Editing a nanobody against a MoaD/ThiS family protein

The starting design is a nanobody, a single antibody domain, modelled against a MoaD/ThiS family protein from Paenibacillaceae. Every structure and every change in binding described here is predicted by computation, and none is measured.

Target sequence: MRIEASVPGLLTDCTGGRAKFPLEADTLREALDRMFSDYPLLKRHVYNENGEVRKHVLLCYNKDNIDWLDDLDIPLRPGDKLFVMQLVSGG

Starting nanobody: QVQLQESGGGLVQAGGSLRLSCAASGQTSDIFMMGWFRQAPGKEREFVALILLRYGKTYYADSVQGRFTISRDNAETTVYLQMNSLKPEDTAVYYCAATEELTSPDILDLDYWGQGTQVTVSS

Folding the sequences together gives this model.
């Protein structure tokens, strides 16, 4: 299954200059694993040293924050989207 | 369509408190997140606080963490910003914003915005 991932402009240096890019995966877990394997610098901006999502980062699968999903082995569907967002002050 | 109306702004001395309200009207059942943003004169609009409505998860800018609390009314689509220990640098127009769907990873690209309410903190 092919889904679209998006990162904010400040993180495009971590994703080969692309703000939007496809991921090929069957489950959400597989998509996340692939994205962070392909872009290890992105992983460092999303997760702290304890493997927790950083407090200024919002990682959403469609309308769900991934932190509240108990099981990431959910099947992907056409049109699914993955967003990395930074909740920071401008400037 | 959704319309947002802020209220509760005003003039307050440093160390004081204010509570802002944002009432959403229209077709509000699909709103997924709501938040507060602010813009001081000559500065860019900045993120203040966000709430994800499904489970009530909240996020705060570092500059307001521990002083401001975002919350919601379970009976209505209304969110609040309780602002304590106010400082002169909190002076800004405060905007409520909401979205039904993410189309951008930029938190400033939300679908619906209020008109803003002025908060002025005197020293």
């Amino acid at each position: 299954m092919r889904i679209e991932a998006s990162v904010p402009g400040l993180l495009t240096d971590c994703t080969g200059g692309r703000a939007k890019f496809p991921l090929e995966a069957d489950t959400l877990r597989e998509a996340l694993d692939r994205m962070f394997s392909d872009y290890p610098l992105l992983k460092r901006h999303v997760y702290n040293e304890n493997g927790e999502v950083r407090k200024h980062v919002l990682l959403c699968y469609n309308k769900d924050n991934i932190d509240w999903l108990d099981d990431l082995d959910i099947p992907l569907r056409p049109g699914d989207k993955l967003f990395v967002m930074q909740l920071v002050s401008g400037g | 369509q959704v319309q947002l109306q802020e209220s509760g702004g005003g003039l307050v001395q440093a160390g004081g408190s204010l509570r802002l309200s944002c009432a959403a009207s229209g077709q509000t059942s699909d709103i997924f997140m709501m938040g507060w943003f602010r813009q001081a004169p000559g500065k860019e609009r900045e993120f203040v606080a966000l709430i994800l409505l499904r489970y009530g998860k909240t996020y705060y800018a570092d500059s307001v963490q521990g002083r401001f609390t975002i919350s919601r009314d379970n009976a209505e689509t209304t969110v609040y910003l309780q602002m304590n220990s106010l400082k002169p640098e909190d002076t800004a127009v405060y905007y409520c914003a909401a979205t039904e769907e993410l189309t951008s990873p930029d938190i400033l690209d939300l679908d619906y915005w209020g008109q803003g309410t002025q908060v002025t903190v005197s020293s």

Residues are numbered sequentially along each chain, without an antibody numbering scheme. The nanobody's CDR2 loop gathers around target Trp68, and its Arg54 forms a salt bridge with target Asp64. In CDR3, Leu102 and Ile107 cover a hydrophobic patch that includes target Phe83, Met85 and Leu87, while Pro105 lies against target Ser6, Val7 and Pro8. Phe32 in CDR1 meets target Lys63, and the framework reaches target Lys55, Leu87 and Ser89.

All edits are in the nanobody. Each mutant is built from and compared with the reference, the best design so far, which is initially the starting design.

Problem: What does Y55R do in CDR2?

Solution: Computed binding stays about level, and the reference is unchanged. Arg55 rests against target Trp68 as Tyr55 does, although nanobody Lys57 loses its contact there. Arginine can lie flat on an aromatic ring, which may let it stand in for tyrosine.

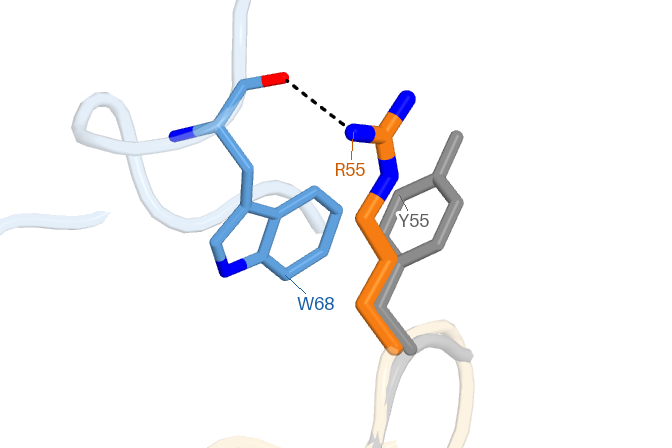
Y55R beside target Trp68, with the old side chain gray, the new one orange and target residues blue. Each close-up shows one of several predicted models, with close polar atoms joined by dashes; a bond that most other predictions lack is treated as absent in the text.

Problem: How does F32T/P105T, spanning CDR1 and CDR3, compare?

Solution: The modelled interaction gets weaker. Thr32 gives up the phenylalanine's contact with target Lys63, and Thr105 keeps target Ser6 and Val7 but misses Pro8. The nanobody gains contacts near the target's tail, but its Asp62 loses a salt bridge to target Lys55. Either threonine could be responsible.

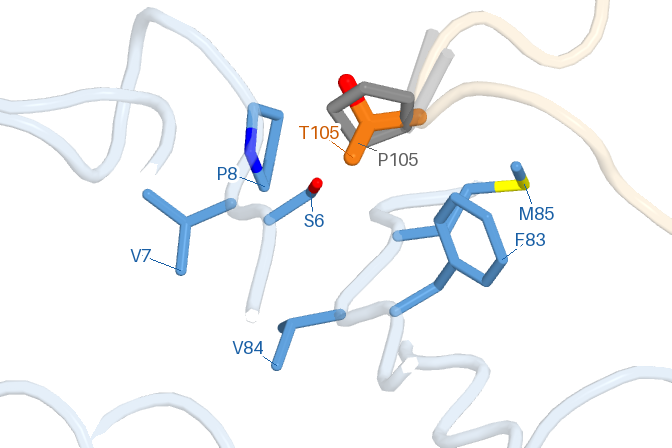
P105T with target Ser6 to Pro8 and Phe83 to Met85.

Problem: What follows from D106E in CDR3?

Solution: Computed binding goes up, and this mutant becomes the reference. Asp106 only grazes target Met85, whereas Glu106 lies against target Pro8 and hydrogen-bonds to the backbone of Gly9. Nanobody Glu101 also meets target Lys63. The charge is the same, so the extra methylene probably helps the acid reach the target from this loop conformation.

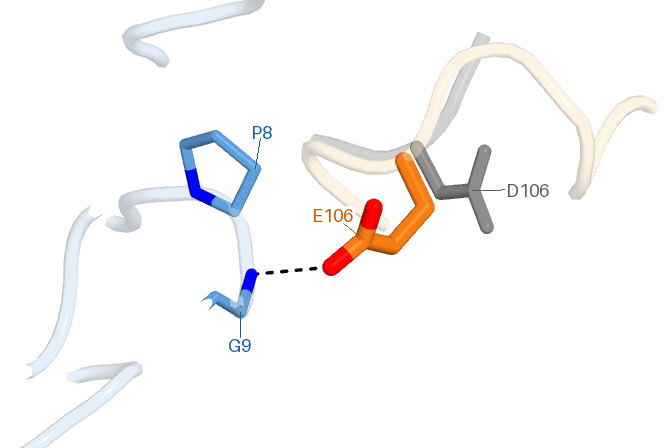
D106E near target Pro8 and Gly9.

Problem: What happens with L52V in CDR2?

Solution: This edit makes the modelled interaction weaker. Leu52 touches both target Leu58 and Trp68, while Val52 retains only Trp68. Valine is also hydrophobic, but seems too short to span the two.

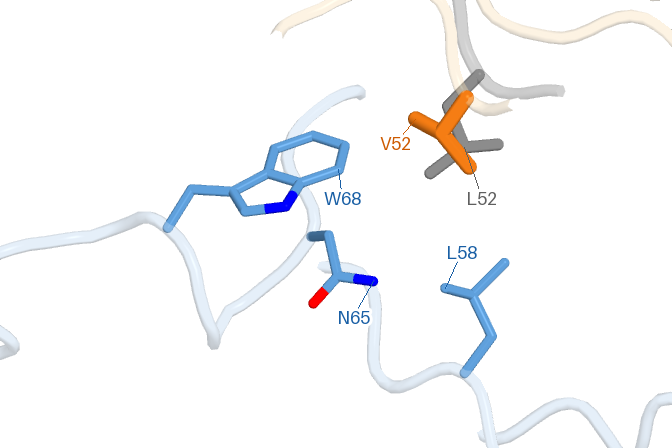
L52V among target Leu58, Asn65 and Trp68.

Problem: How does K57R/E106D fare?

Solution: Down goes computed binding. Arg57 in CDR2 sits more fully against target Trp68 than the lysine does, but Asp106 lets go of target Pro8 and Gly9, and nanobody Leu52 slips off target Leu58. Undoing D106E plausibly explains the decline, leaving the arginine's own effect unknown.

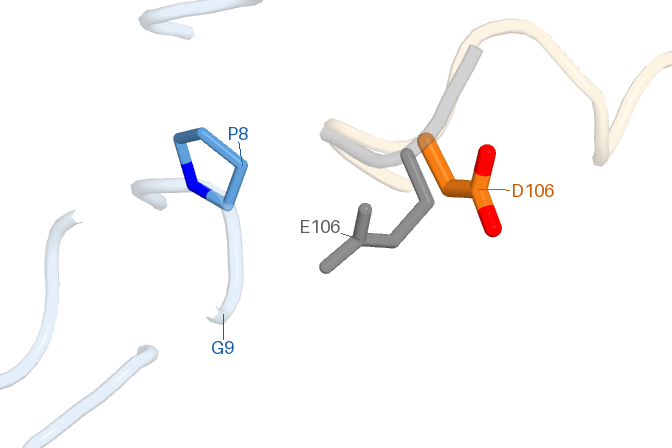
E106D beside target Pro8 and Gly9.

Problem: What is the effect of E106W?

Solution: The mutant has a weaker modelled interaction. Trp106 merely brushes target Met85, and the glutamate's contact with target Pro8 and hydrogen bond to Gly9 are gone. The large ring cannot accept that bond and apparently finds no surface to compensate.

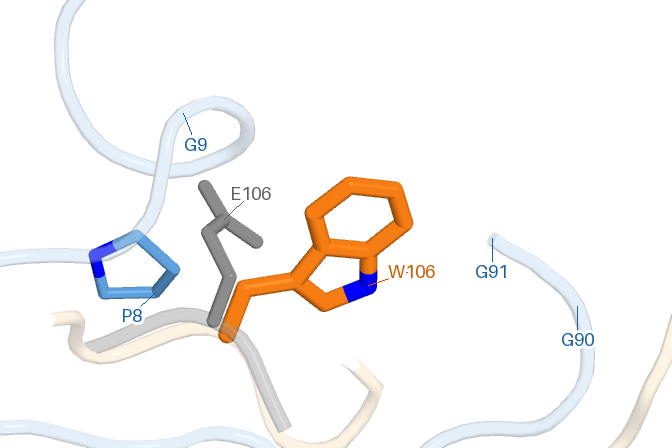
E106W with target Pro8, Gly9, Gly90 and Gly91.

Problem: Does Y55F change anything?

Solution: Computed binding hardly moves, so the reference stays. Phe55 keeps the tyrosine's contact with target Trp68, suggesting that the hydroxyl adds little. Nanobody Glu101 leaves target Lys63 at no evident cost.

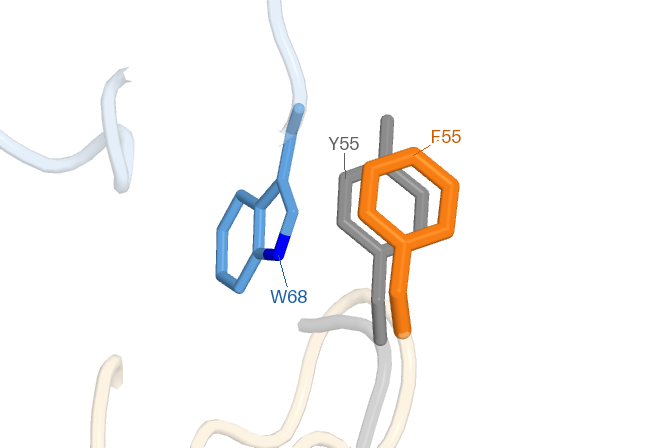
Y55F next to target Trp68.

Problem: What does the CDR3 pair E101D/I107V do?

Solution: Together these edits send computed binding down. Asp101 turns a simple contact with target Lys63 into a salt bridge, and Val107 still touches target Met85 and Leu87, so the contacts do not explain the loss. Valine may cover that hydrophobic surface less fully than isoleucine, but the two edits are not separated.

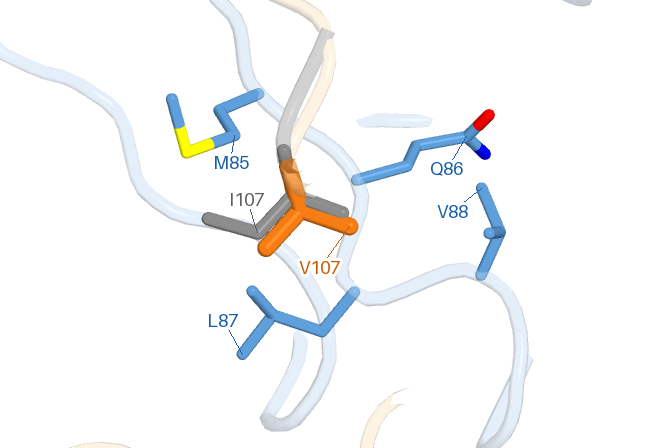
I107V against target Met85, Gln86, Leu87 and Val88.

Problem: What comes of P105A in CDR3?

Solution: The modelled interaction gets stronger, making this the reference, with Ala105 and Glu106. Alanine keeps the proline's contacts with target Ser6, Val7 and Pro8, though not Phe83. Nanobody Thr103 gains a backbone hydrogen bond to target Lys20, and framework Phe47 reaches target Val88. Removing the proline ring without adding bulk may let the loop settle more comfortably.

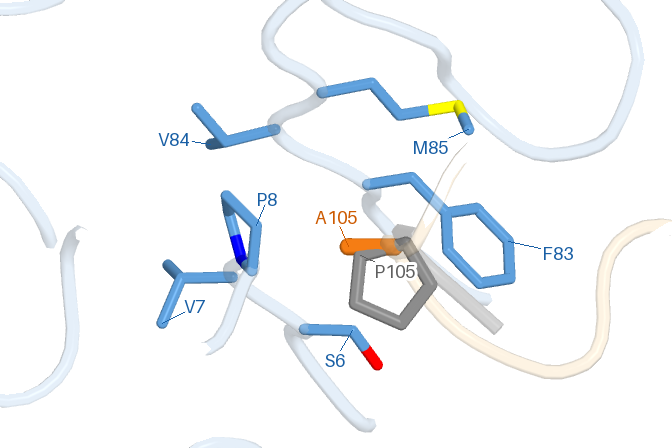
P105A with target Ser6 to Pro8 and Phe83 to Met85.

Problem: How does CDR2 respond to R54L/Y55I?

Solution: Computed binding goes down. Arg54 pairs with target Asp64 and leans on Trp68, whereas Leu54 makes no lasting contact. Ile55 still touches target Trp68, but nanobody Leu52 shifts from that ring to target Asn65. The lost salt bridge is a plausible cause, though isoleucine may contribute.

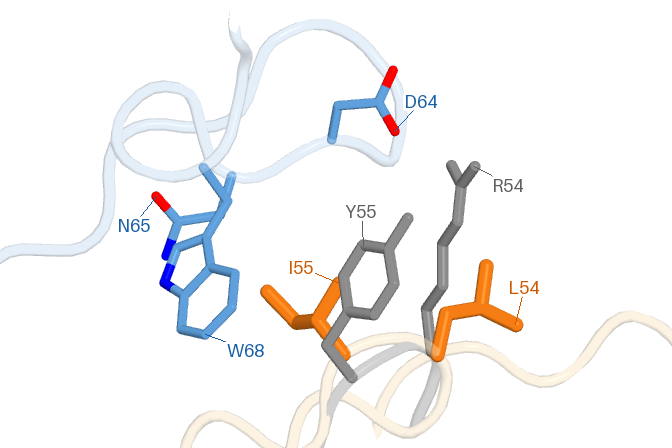
R54L/Y55I near target Asp64, Asn65 and Trp68.

Problem: Where does A105Y lead?

Solution: The modelled interaction gets much weaker. Tyr105 keeps target Ser6 but trades Val7 and Pro8 for Phe83 and Met85. Despite new contacts elsewhere, nanobody Glu46, Arg54 and Leu102 lose target Ser89, Trp68 and Cys60, respectively. Such widespread change suggests that the ring is too bulky for alanine's place and shifts the whole nanobody.

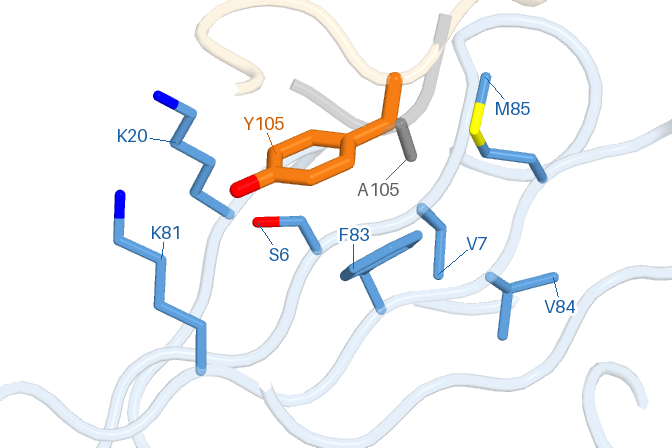
A105Y with target Ser6, Val7, Lys20, Lys81 and Phe83 to Met85.

Problem: What is the result of L52M/Y55R?

Solution: Up goes computed binding, and both edits join Ala105 and Glu106 in the reference. Met52 keeps the leucine's contacts with target Leu58 and Trp68 and adds Asn65, while Arg55 replaces tyrosine against Trp68. Y55R alone is neutral in the starting design, which hints at a role for the long, flexible methionine, but L52M is not tested by itself.

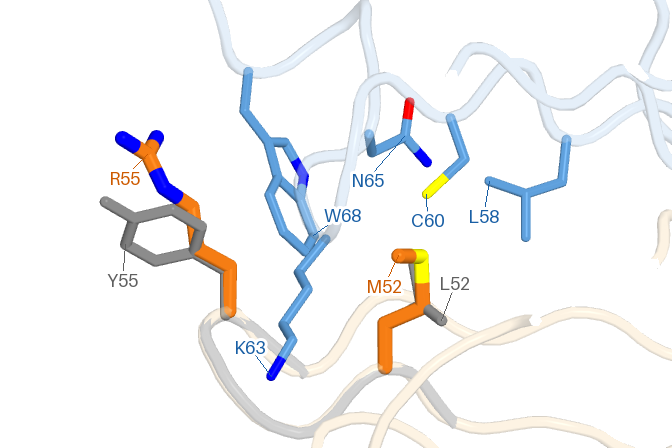
L52M/Y55R among target Leu58, Cys60, Lys63, Asn65 and Trp68.

Problem: What does R55D/E106D do to this reference?

Solution: The modelled interaction holds roughly steady, and neither edit is kept. Asp55 still touches target Trp68, though nanobody Met52 and Arg54 lose that contact and Arg54 gains target Lys63. This time Asp106 preserves the contact with target Pro8 and the hydrogen bond to Gly9. Perhaps alanine at nanobody position 105 lets the shorter acid reach where it could not beside proline.

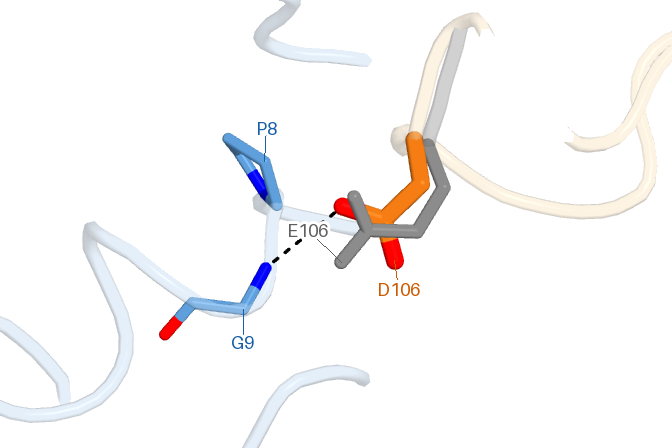
E106D near target Pro8 and Gly9.

Problem: How does S104E in CDR3 turn out?

Solution: Computed binding goes down with this edit. Ser104 only skims target Lys20, Phe83 and Met85, while Glu104 forms a salt bridge with Lys20. The contacts alone do not explain the decline. One possibility is that drawing a charge out of water beside hydrophobic residues costs more than the pairing returns.

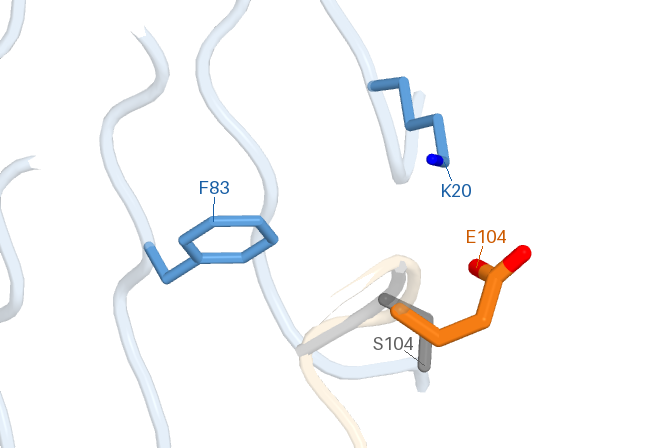
S104E beside target Lys20 and Phe83.

Problem: What happens with M52Y?

Solution: A weaker modelled interaction results. Tyr52 touches target Leu58, Asn65 and Trp68 just as methionine does. However, nanobody Phe47 loses target Val88, Leu50 loses target Leu87, and Asp62 loses a hydrogen bond to target His56. The rigid ring may prop the neighboring surfaces apart.

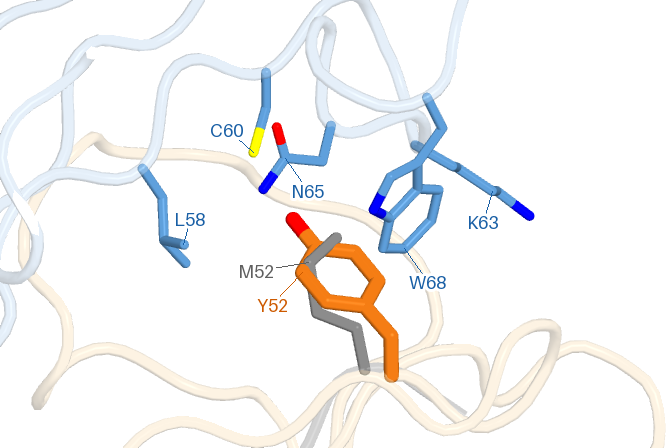
M52Y among target Leu58, Cys60, Lys63, Asn65 and Trp68.

Problem: What is the effect of E106P/I107L in CDR3?

Solution: Computed binding goes down sharply, and the mutant cannot be placed reliably on the target. In the reference, Glu106 engages target Pro8 and Gly9, and Ile107 covers target Met85 and Leu87. Proline removes the acid and restricts the backbone, while leucine moves a branch point. Either could disturb the loop, but the new contacts are unknown.

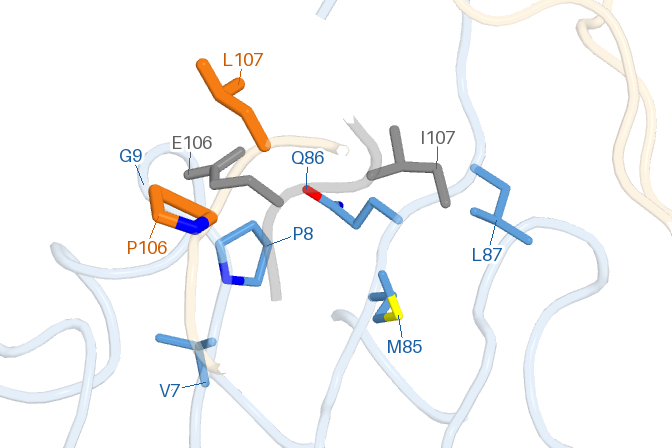
E106P/I107L laid onto the earlier design's pose, with target Val7 to Gly9 and Met85 to Leu87.

Problem: How does L50A/S104L compare?

Solution: Here the modelled interaction gets far weaker, with no dependable arrangement of the two proteins. Leu50 in the reference's CDR2 rests on target Leu87, and Ser104 sits lightly near target Lys20, Phe83 and Met85. Alanine might leave a gap at the first site and leucine might crowd the second, but the blame cannot be divided.

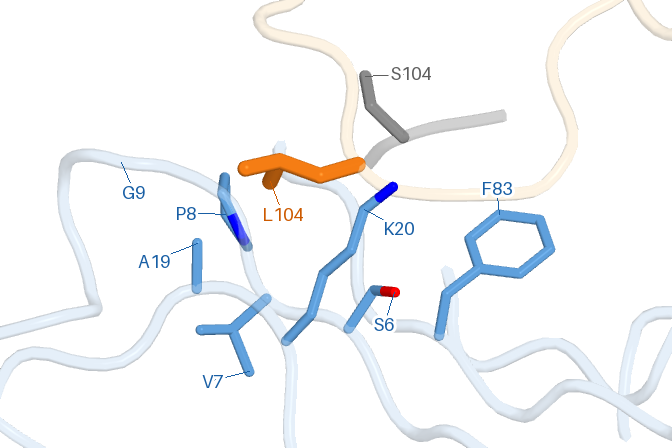
S104L with target Ser6 to Gly9, Ala19, Lys20 and Phe83.

Problem: What follows from F32W/L50F?

Solution: The pair takes computed binding down. Trp32 keeps the phenylalanine's contact with target Lys63 and adds Cys60, and Phe50 stays on target Leu87 as leucine does. Nanobody Ile107, however, loses target Met85. One or both larger rings may push CDR3 out of its snug fit.

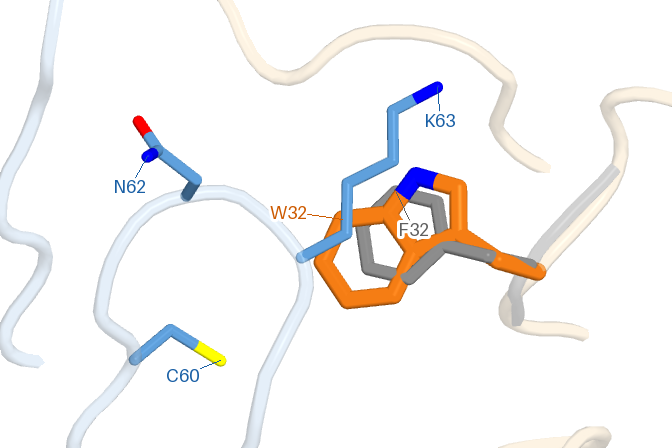
F32W near target Cys60, Asn62 and Lys63.

The best design overall carries L52M/Y55R/P105A/D106E. Its computed binding is far stronger than that of the starting design, and its interface is predicted with confidence.

Final nanobody: QVQLQESGGGLVQAGGSLRLSCAASGQTSDIFMMGWFRQAPGKEREFVALIMLRRGKTYYADSVQGRFTISRDNAETTVYLQMNSLKPEDTAVYYCAATEELTSAEILDLDYWGQGTQVTVSS

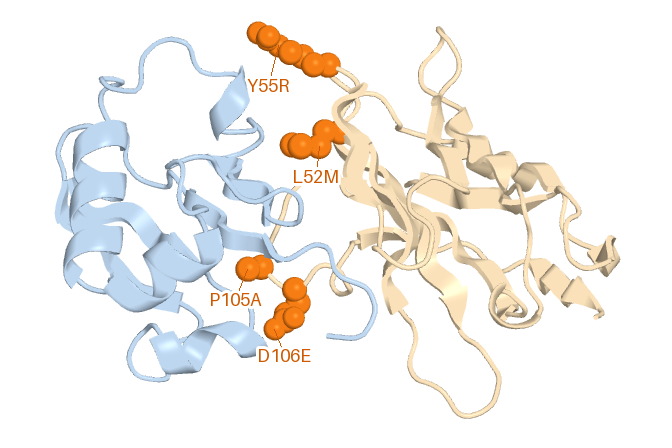
The final complex, with the target pale blue, the nanobody pale orange and the side chains that differ from the start as orange spheres.

The predictions favor a binder that covers the target's hydrophobic surface at Leu58, Phe83, Met85 and Leu87 with closely fitted side chains. Nanobody Phe47, Leu50, Tyr59, Leu102 and Ile107 supply these, with Phe32 against nearby target Lys63. Mutants that resize positions 32, 50 or 107 all have weaker computed binding, though each carries a second edit.

Around target Trp68, the models prefer a flexible hydrophobic side chain at nanobody position 52, such as methionine or leucine, over short valine or rigid tyrosine. Nanobody Arg54, paired with target Asp64, appears worth keeping, while position 55 tolerates both aromatic and charged residues.

Along target Ser6 to Gly9, the predictions favor a small alanine at nanobody position 105, followed by an acid that reaches the Gly9 backbone. Glutamate does so beside either proline or alanine, and aspartate only in the later design containing Ala105. Serine is preferred to the larger residues tried at nanobody position 104. The models argue against bulky rings at 105 and 106, and against adding a salt bridge for its own sake, since new pairings with target Lys20 and Lys63 both accompany weaker computed binding.